# Mutations in a minibinder against a Providencia glycosyltransferase

The target was a beta-1,6-N-acetylglucosaminyltransferase from Providencia, possibly just one domain of the enzyme. The site comprised a helical stretch with exposed nonpolar side chains, its flanking loops and a short strand. A 73-residue minibinder faced it with helices 1 and 3.

Target sequence: MNYVYAIICHKITNPLIFTVNHLLKSNKSIVLLHIDKKTPKIEREKIYSHLGKHSNLYYIEEQESIDVKWGNFSQIEVMLLLMKKALDFEFQYFSLISGDDIPILSRAC

Starting binder: SVRERRQEIVRRVLKRLVRIVERYVRRFGGDRELQALMRKFRQLMARERVEEALEPLTEIVRYGKRLEEAARQ

Modelled complex:
Amino acid sequence: MNYVYAIICHKITNPLIFTVNHLLKSNKSIVLLHIDKKTPKIEREKIYSHLGKHSNLYYIEEQESIDVKWGNFSQIEVMLLLMKKALDFEFQYFSLISGDDIPILSRAC
Amino acid sequence: SVRERRQEIVRRVLKRLVRIVERYVRRFGGDRELQALMRKFRQLMARERVEEALEPLTEIVRYGKRLEEAARQ
Repeated sequence: MNYVYAIICHKITNPLIFTVNHLLKSNKSIVLLHIDKKTPKIEREKIYSHLGKHSNLYYIEEQESIDVKWGNFSQIEVMLLLMKKALDFEFQYFSLISGDDIPILSRAC
Repeated sequence: SVRERRQEIVRRVLKRLVRIVERYVRRFGGDRELQALMRKFRQLMARERVEEALEPLTEIVRYGKRLEEAARQ
């Protein structure tokens, strides 16, 4: 039984660090992290350094990442990418969290 | 079952996404290829093959991005 948390971000922030670390405490949680394609390489490296490697944390590869512009098809594109990655797992819960969102919102069916 | 729960979640997500996509598709409503992809998507959703419907929706988005780029030119 897995709870999938799909997170979209573009920079390192204290809410991002707190949220990811909190979710990773449960081995039932799977965190899919999408770092926006427009994020500079230095900032991307800061995100990797702060969040680290965990068996239940999956980074979307930079080559696969989306330059997200809200109000156009790229907004839908990134959500589809994350849902596709989520389908590598059996899950009973799925939540999409944007970089500025609070993690208290969940999108279970 | 866990698989049935997952399919229900995918269905709800795709229904929300397609409402947004349809808004953008109307801007390009005369495009026959886009309309064909929308029919394929709707057929899969109607037959409860929701995880398979991800592929035509992905194609709609990729094609729609090309239409958006062309319109800016």

All structures and binding changes were computed, and none was measured. Each variant was built on and compared with the current lead, initially the starting binder. Mutations always refer to the binder.

## The edges of the interface

E51L replaced a helix 3 glutamate that lay against target Leu87. Under this variant, interaction with the target was predicted to be essentially unaffected. Leu51 kept that contact, but binder Leu54 lost its hold on target Met83 and Leu87, perhaps cancelling any benefit from the more nonpolar side chain.

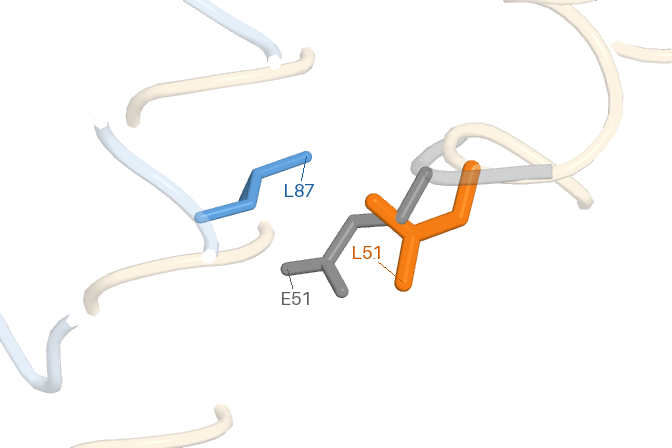
E51L beside target Leu87, with the old side chain gray, the new one orange and target residues blue. Here and below, any dashes link polar atoms that lie close in one sampled model; only those that persist from model to model count as bonds in the text.

Y24D/L54H changed a tyrosine that hydrogen-bonded to the backbone of target Gly71 and Asn72 and lay against Phe73 and Ile76, along with a leucine resting on target Met83, Lys84 and Leu87. The prediction was a worse binder. Asp24 lost the hydrogen bonds, and His54 only grazed the target. Either polar replacement may have suited its nonpolar surroundings poorly.

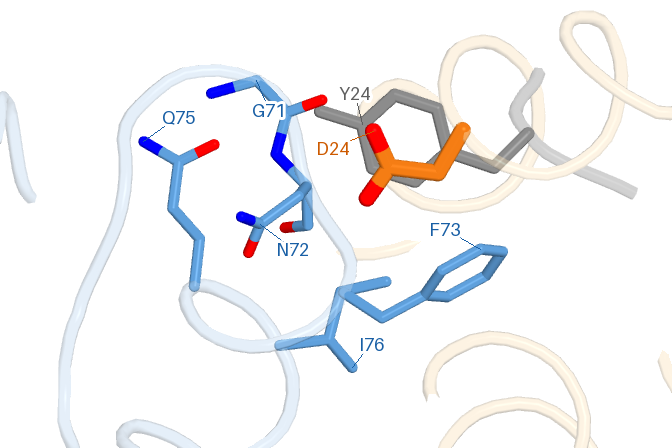
Y24D with target Gly71, Asn72, Phe73 and Ile76.

## Along helix 1

E8P replaced a glutamate with no steady target contact. It was annotated as affinity-neutral in the prediction. Pro8 also stayed clear of the target, although binder Arg5 lost its contact with target Gln92. Proline usually strains a helix, but no clear cost appeared here.

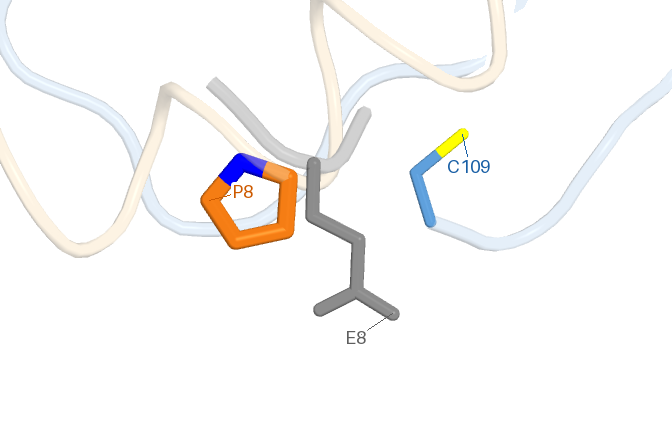
E8P near target Cys109.

R5I/V21A removed an arginine that hydrogen-bonded to the backbone of target Gln92 and touched Cys109, and shortened a valine lying on target Phe73 and Ile76. Interaction was predicted to be strongly disfavoured. The binder could not be placed reliably, so neither new contacts nor a single cause could be assigned.

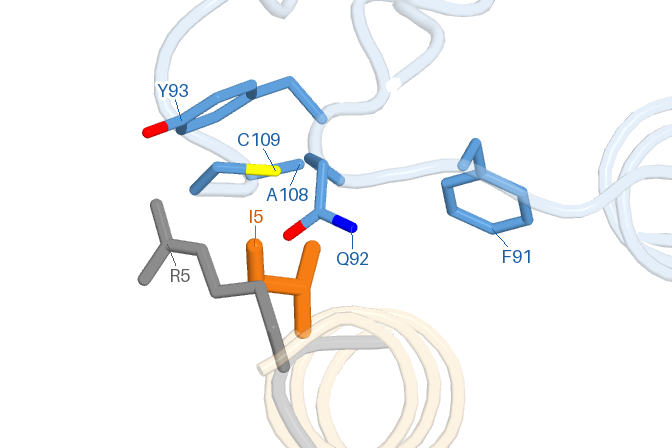
R5I with target Phe91, Gln92, Tyr93 and Cys109.

V10I enlarged a valine that only brushed target Met83 and Leu87. The modelled result was a worse binder. Ile10 reached Leu87, but binder Glu51 and Leu54 both lost contact with it. The added bulk may have crowded helix 3 away.

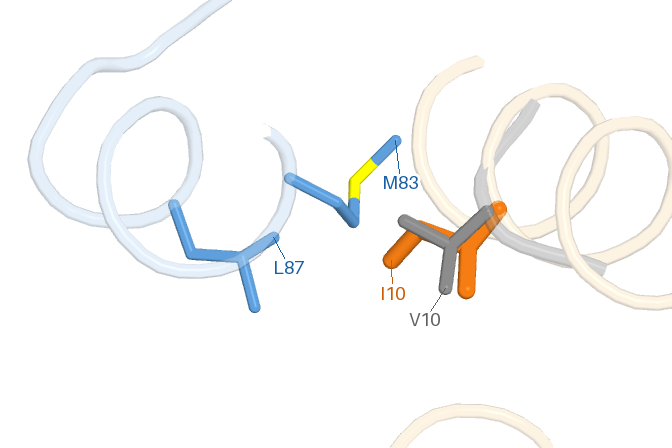
V10I with target Met83 and Leu87.

R6K exchanged an arginine that hydrogen-bonded to the backbone of target Leu87 and Phe89, lay against Phe91 and formed a salt bridge with Glu90. Its computed effect was affinity-reducing. Lys6 retained all these contacts, so they did not explain the decline. Arginine's broad, flat guanidinium group may fit this loop better than an amine.

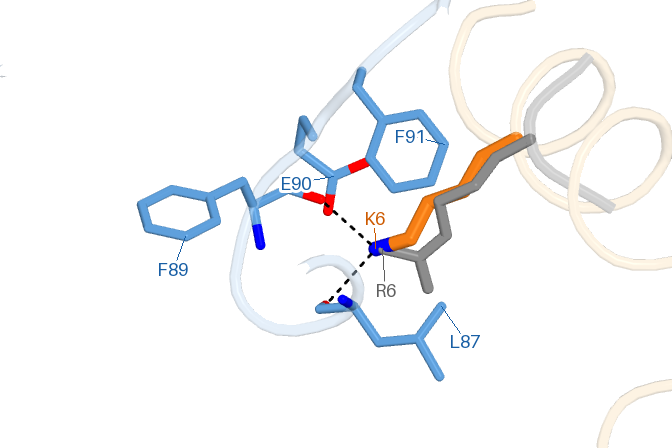
R6K with target Leu87, Phe89, Glu90 and Phe91.

R5L changed only the arginine that met target Gln92 and Cys109. Under this variant, interaction was expected to be strongly disfavoured. Leu5 hardly reached Gln92. A long polar side chain seemed to matter at this edge, which could also account for R5I/V21A. The hydrogen bond alone was an unlikely explanation, since E8P had lost it without a clear penalty.

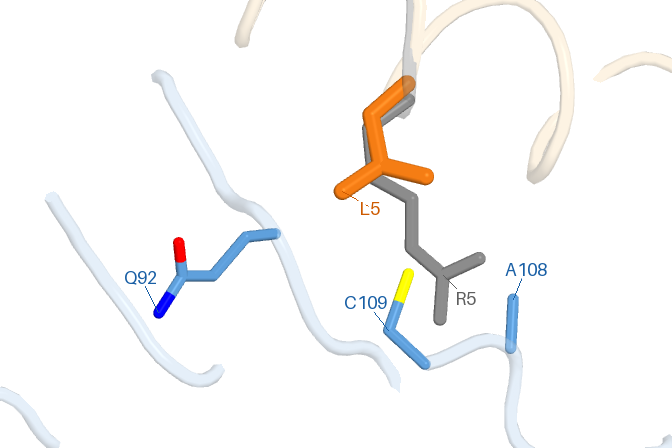
R5L with target Gln92, Ala108 and Cys109.

## Across the target's helical face

T58N/V61L altered a threonine hydrogen-bonded to target Lys84 and a valine seated among target Phe73, Ile76, Glu77 and Leu80. A much worse binder was predicted. Asn58 made only glancing contact, and the salt bridge from binder Glu55 to Lys84 disappeared. Leu61 kept the valine's partners, but its larger side chain may have wedged the helices apart. The two effects could not be separated.

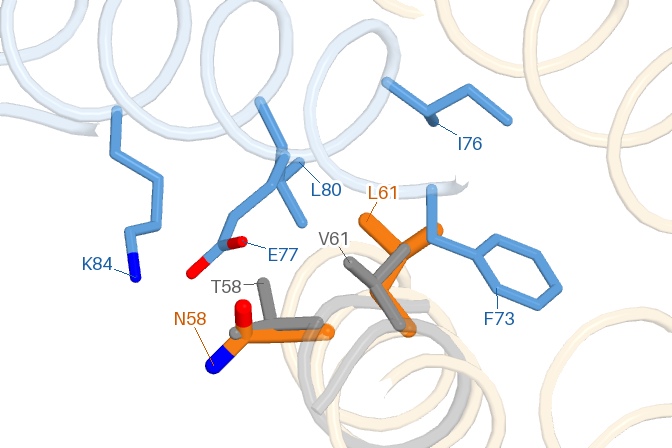
T58N/V61L with target Phe73, Ile76, Glu77, Leu80 and Lys84.

V21A/L54A trimmed the valine on target Phe73 and Ile76 and the leucine on target Met83, Lys84 and Leu87. The pair was annotated as affinity-neutral by the model. Both alanines scarcely touched the target, while binder Val25 settled against Phe73, possibly compensating. This tolerance pointed further toward position 5 as the liability in R5I/V21A.

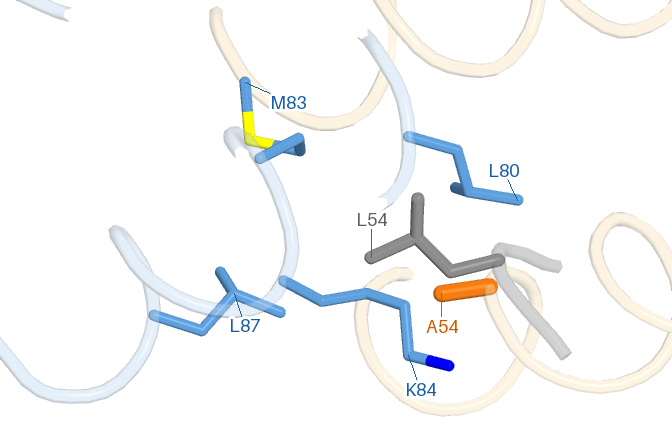
L54A with target Leu80, Met83, Lys84 and Leu87.

## The strand contact

E8R/I9L reversed the charge of a glutamate that made no lasting contact and reshaped an isoleucine nestled against target Phe91, Gln92, Tyr93 and Cys109. Interaction was predicted to be heavily disfavoured. Arg8 found no partner, and Leu9 lost Cys109. Leucine's different branching may have fitted poorly, although the added positive charge could also have contributed.

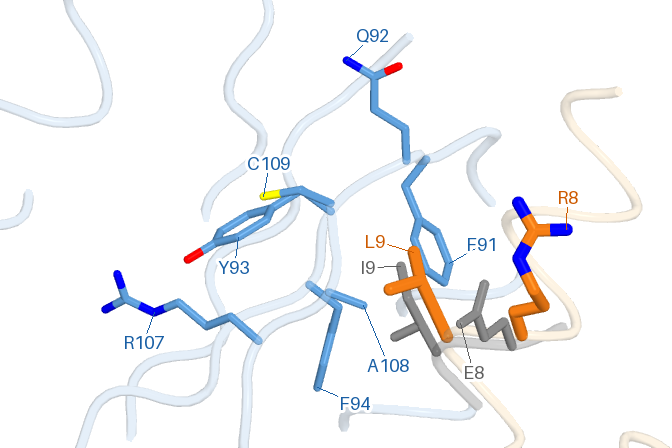
E8R/I9L with target Phe91, Gln92, Tyr93, Arg107 and Cys109.

## Around target Ile76 and Leu80

I20E/Y24I replaced an isoleucine resting on target Ile76 and the tyrosine spanning target Gly71, Asn72, Phe73 and Ile76. The computed outcome was a far worse binder, with no dependable bound arrangement. A carboxylate against nonpolar Ile76 was a plausible cause, but the tyrosine's replacement could not be excluded.

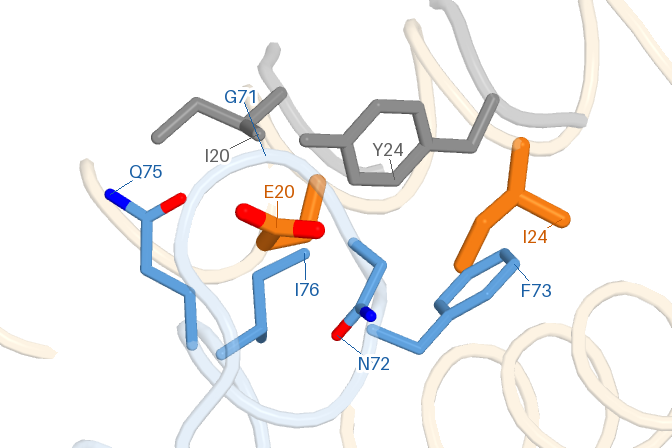
I20E/Y24I laid onto the earlier design's pose, with target Gly71, Asn72, Phe73 and Ile76.

L14Q/V61T made two positions polar: a leucine that just grazed target Leu80, and the valine among target Phe73, Ile76, Glu77 and Leu80. The predicted effect was strongly affinity-reducing. Neither Gln14 nor Thr61 held contact with Leu80. Threonine resembles valine in shape, so burying its hydroxyl may have been costly. Gln14 might also have disturbed the binder's own core.

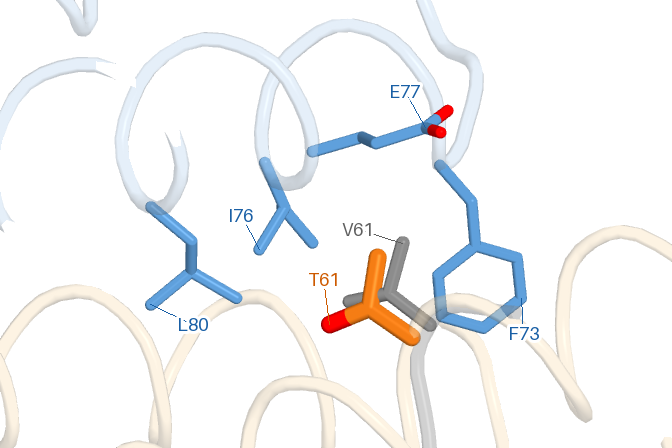
V61T with target Phe73, Ile76, Glu77 and Leu80.

T58M replaced the threonine hydrogen-bonded to target Lys84. Under this variant, interaction was predicted to be favoured, and it became the current lead, the first change carried forward. Met58 lay across target Leu80 and Lys84, and binder Leu54 shifted from Leu87 onto Leu80. Covering nonpolar surface probably outweighed an exposed hydrogen bond, consistent with polar asparagine having engaged so little here.

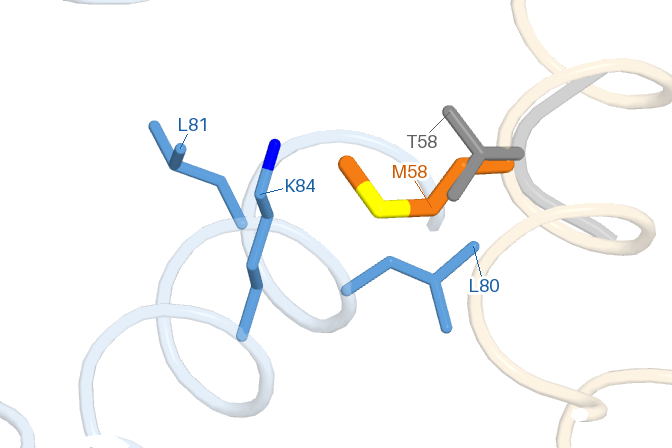
T58M with target Leu80, Leu81 and Lys84.

L54N/R72N changed the leucine now on target Leu80, Met83 and Lys84, and a terminal-region arginine that skimmed target Asn72. No appreciable change in binding was expected, and the lead stood. Binder Asn54 hydrogen-bonded to the backbone of Leu80 and still touched Met83, while binder position 72 drifted clear. The new bond may have offset lost packing, though alanine had also been tolerated at position 54.

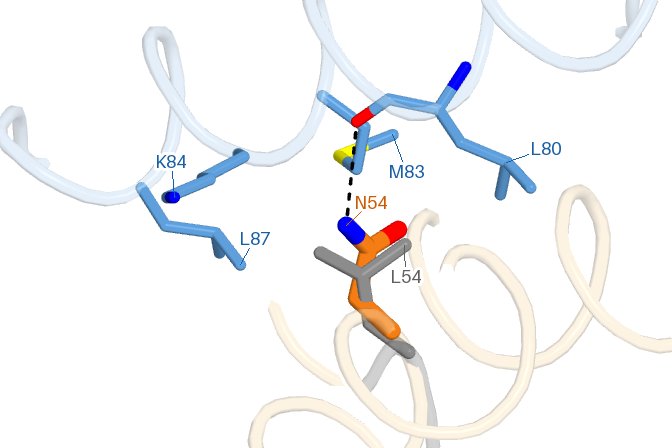
L54N with target Leu80, Met83, Lys84 and Leu87.

## The loops at either end of the site

Y24L/V25A replaced the tyrosine, now hydrogen-bonded to target Gly71 and touching Asn72, Phe73 and Ile76, and a valine that rested on Phe73. The pair was annotated as affinity-enhancing in the model and joined T58M in the current lead. Leu24 lay against Asn72 and Phe73, while Ala25 only brushed Phe73. No contact was gained to explain the improvement. Smaller nonpolar side chains may have let the helix settle more comfortably, but neither mutation was tested alone.

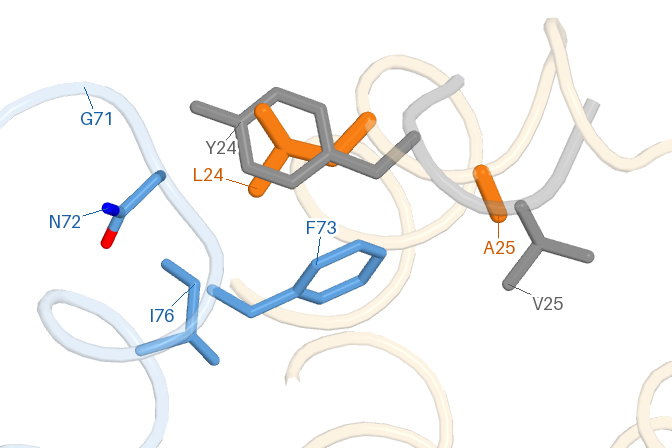
Y24L/V25A with target Gly71, Asn72, Phe73 and Ile76.

V2I/G64A enlarged a valine on target Gln92 and a glycine that scarcely met target Phe73. Interaction was predicted to be largely unaffected, so neither was kept. Ile2 stayed on Gln92 and Ala64 reached Phe73, but binder Glu68 left target Asn72. The small gains and losses may have balanced.

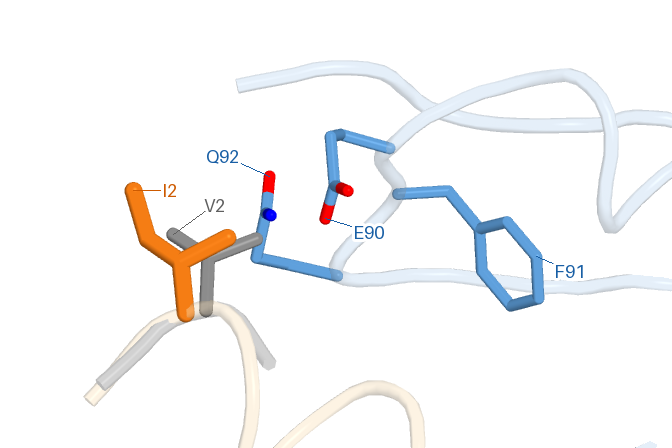
V2I with target Glu90, Phe91 and Gln92.

R6Q/E51N replaced the arginine hydrogen-bonded to the backbone of target Leu87 and Phe89, and the glutamate against Leu87. A worse binder was predicted, and the lead was retained. Gln6 bonded to the backbone of target Phe91 instead, Asn51 lost contact, and binder Leu54 and Met58 shed some packing. Together with R6K, this suggested a preference for arginine, although E51N may have contributed.

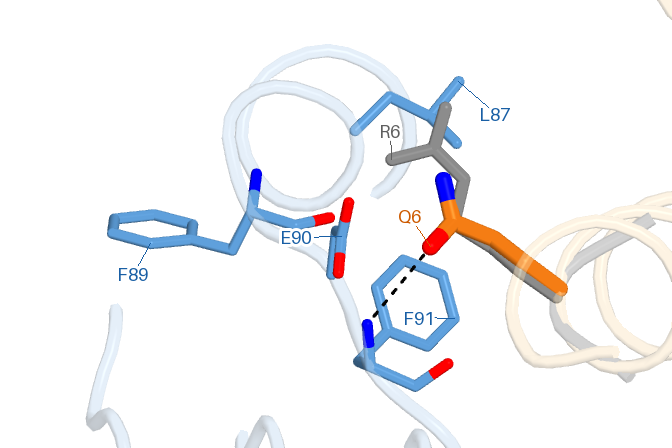
R6Q with target Leu87, Phe89, Glu90 and Phe91.

## What the target wants from a binder

The best design carried Y24L/V25A/T58M. It was predicted to bind better than the start, with a confidently modelled interface.

Final binder: SVRERRQEIVRRVLKRLVRIVERLARRFGGDRELQALMRKFRQLMARERVEEALEPLMEIVRYGKRLEEAARQ

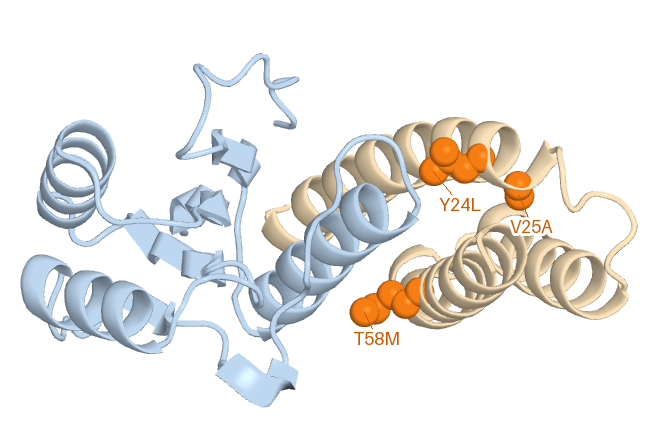
The final complex, with the target pale blue, the binder pale orange and side chains that differ from the start as orange spheres.

The predictions favoured nonpolar cover over target Phe73, Ile76, Leu80 and Met83, supplied by binder Val13, Leu17, Ile20, Leu57, Val61 and the flexible Met58. The smaller Leu24/Ala25 pair was preferred beside Phe73. At the other end, they favoured binder Arg5 at target Gln92, Arg6 against the Leu87–Phe89 backbone, and probably Ile9 by Phe91 and Tyr93. Salt bridges from binder Arg3, Glu55 and Lys65 to target Glu90, Lys84 and Glu77, respectively, bordered the interface, but those binder positions were never mutated.

The predictions argued against branched nonpolar residues at binder position 5, even lysine at 6, and extra bulk at 10. Less certainly, because these came in pairs, they discouraged negative charge at 20 or 24, glutamine at 14, and a larger or polar residue at 61. Positions 21 and 54 tolerated some smaller side chains, and an added contact did not by itself mean better predicted binding.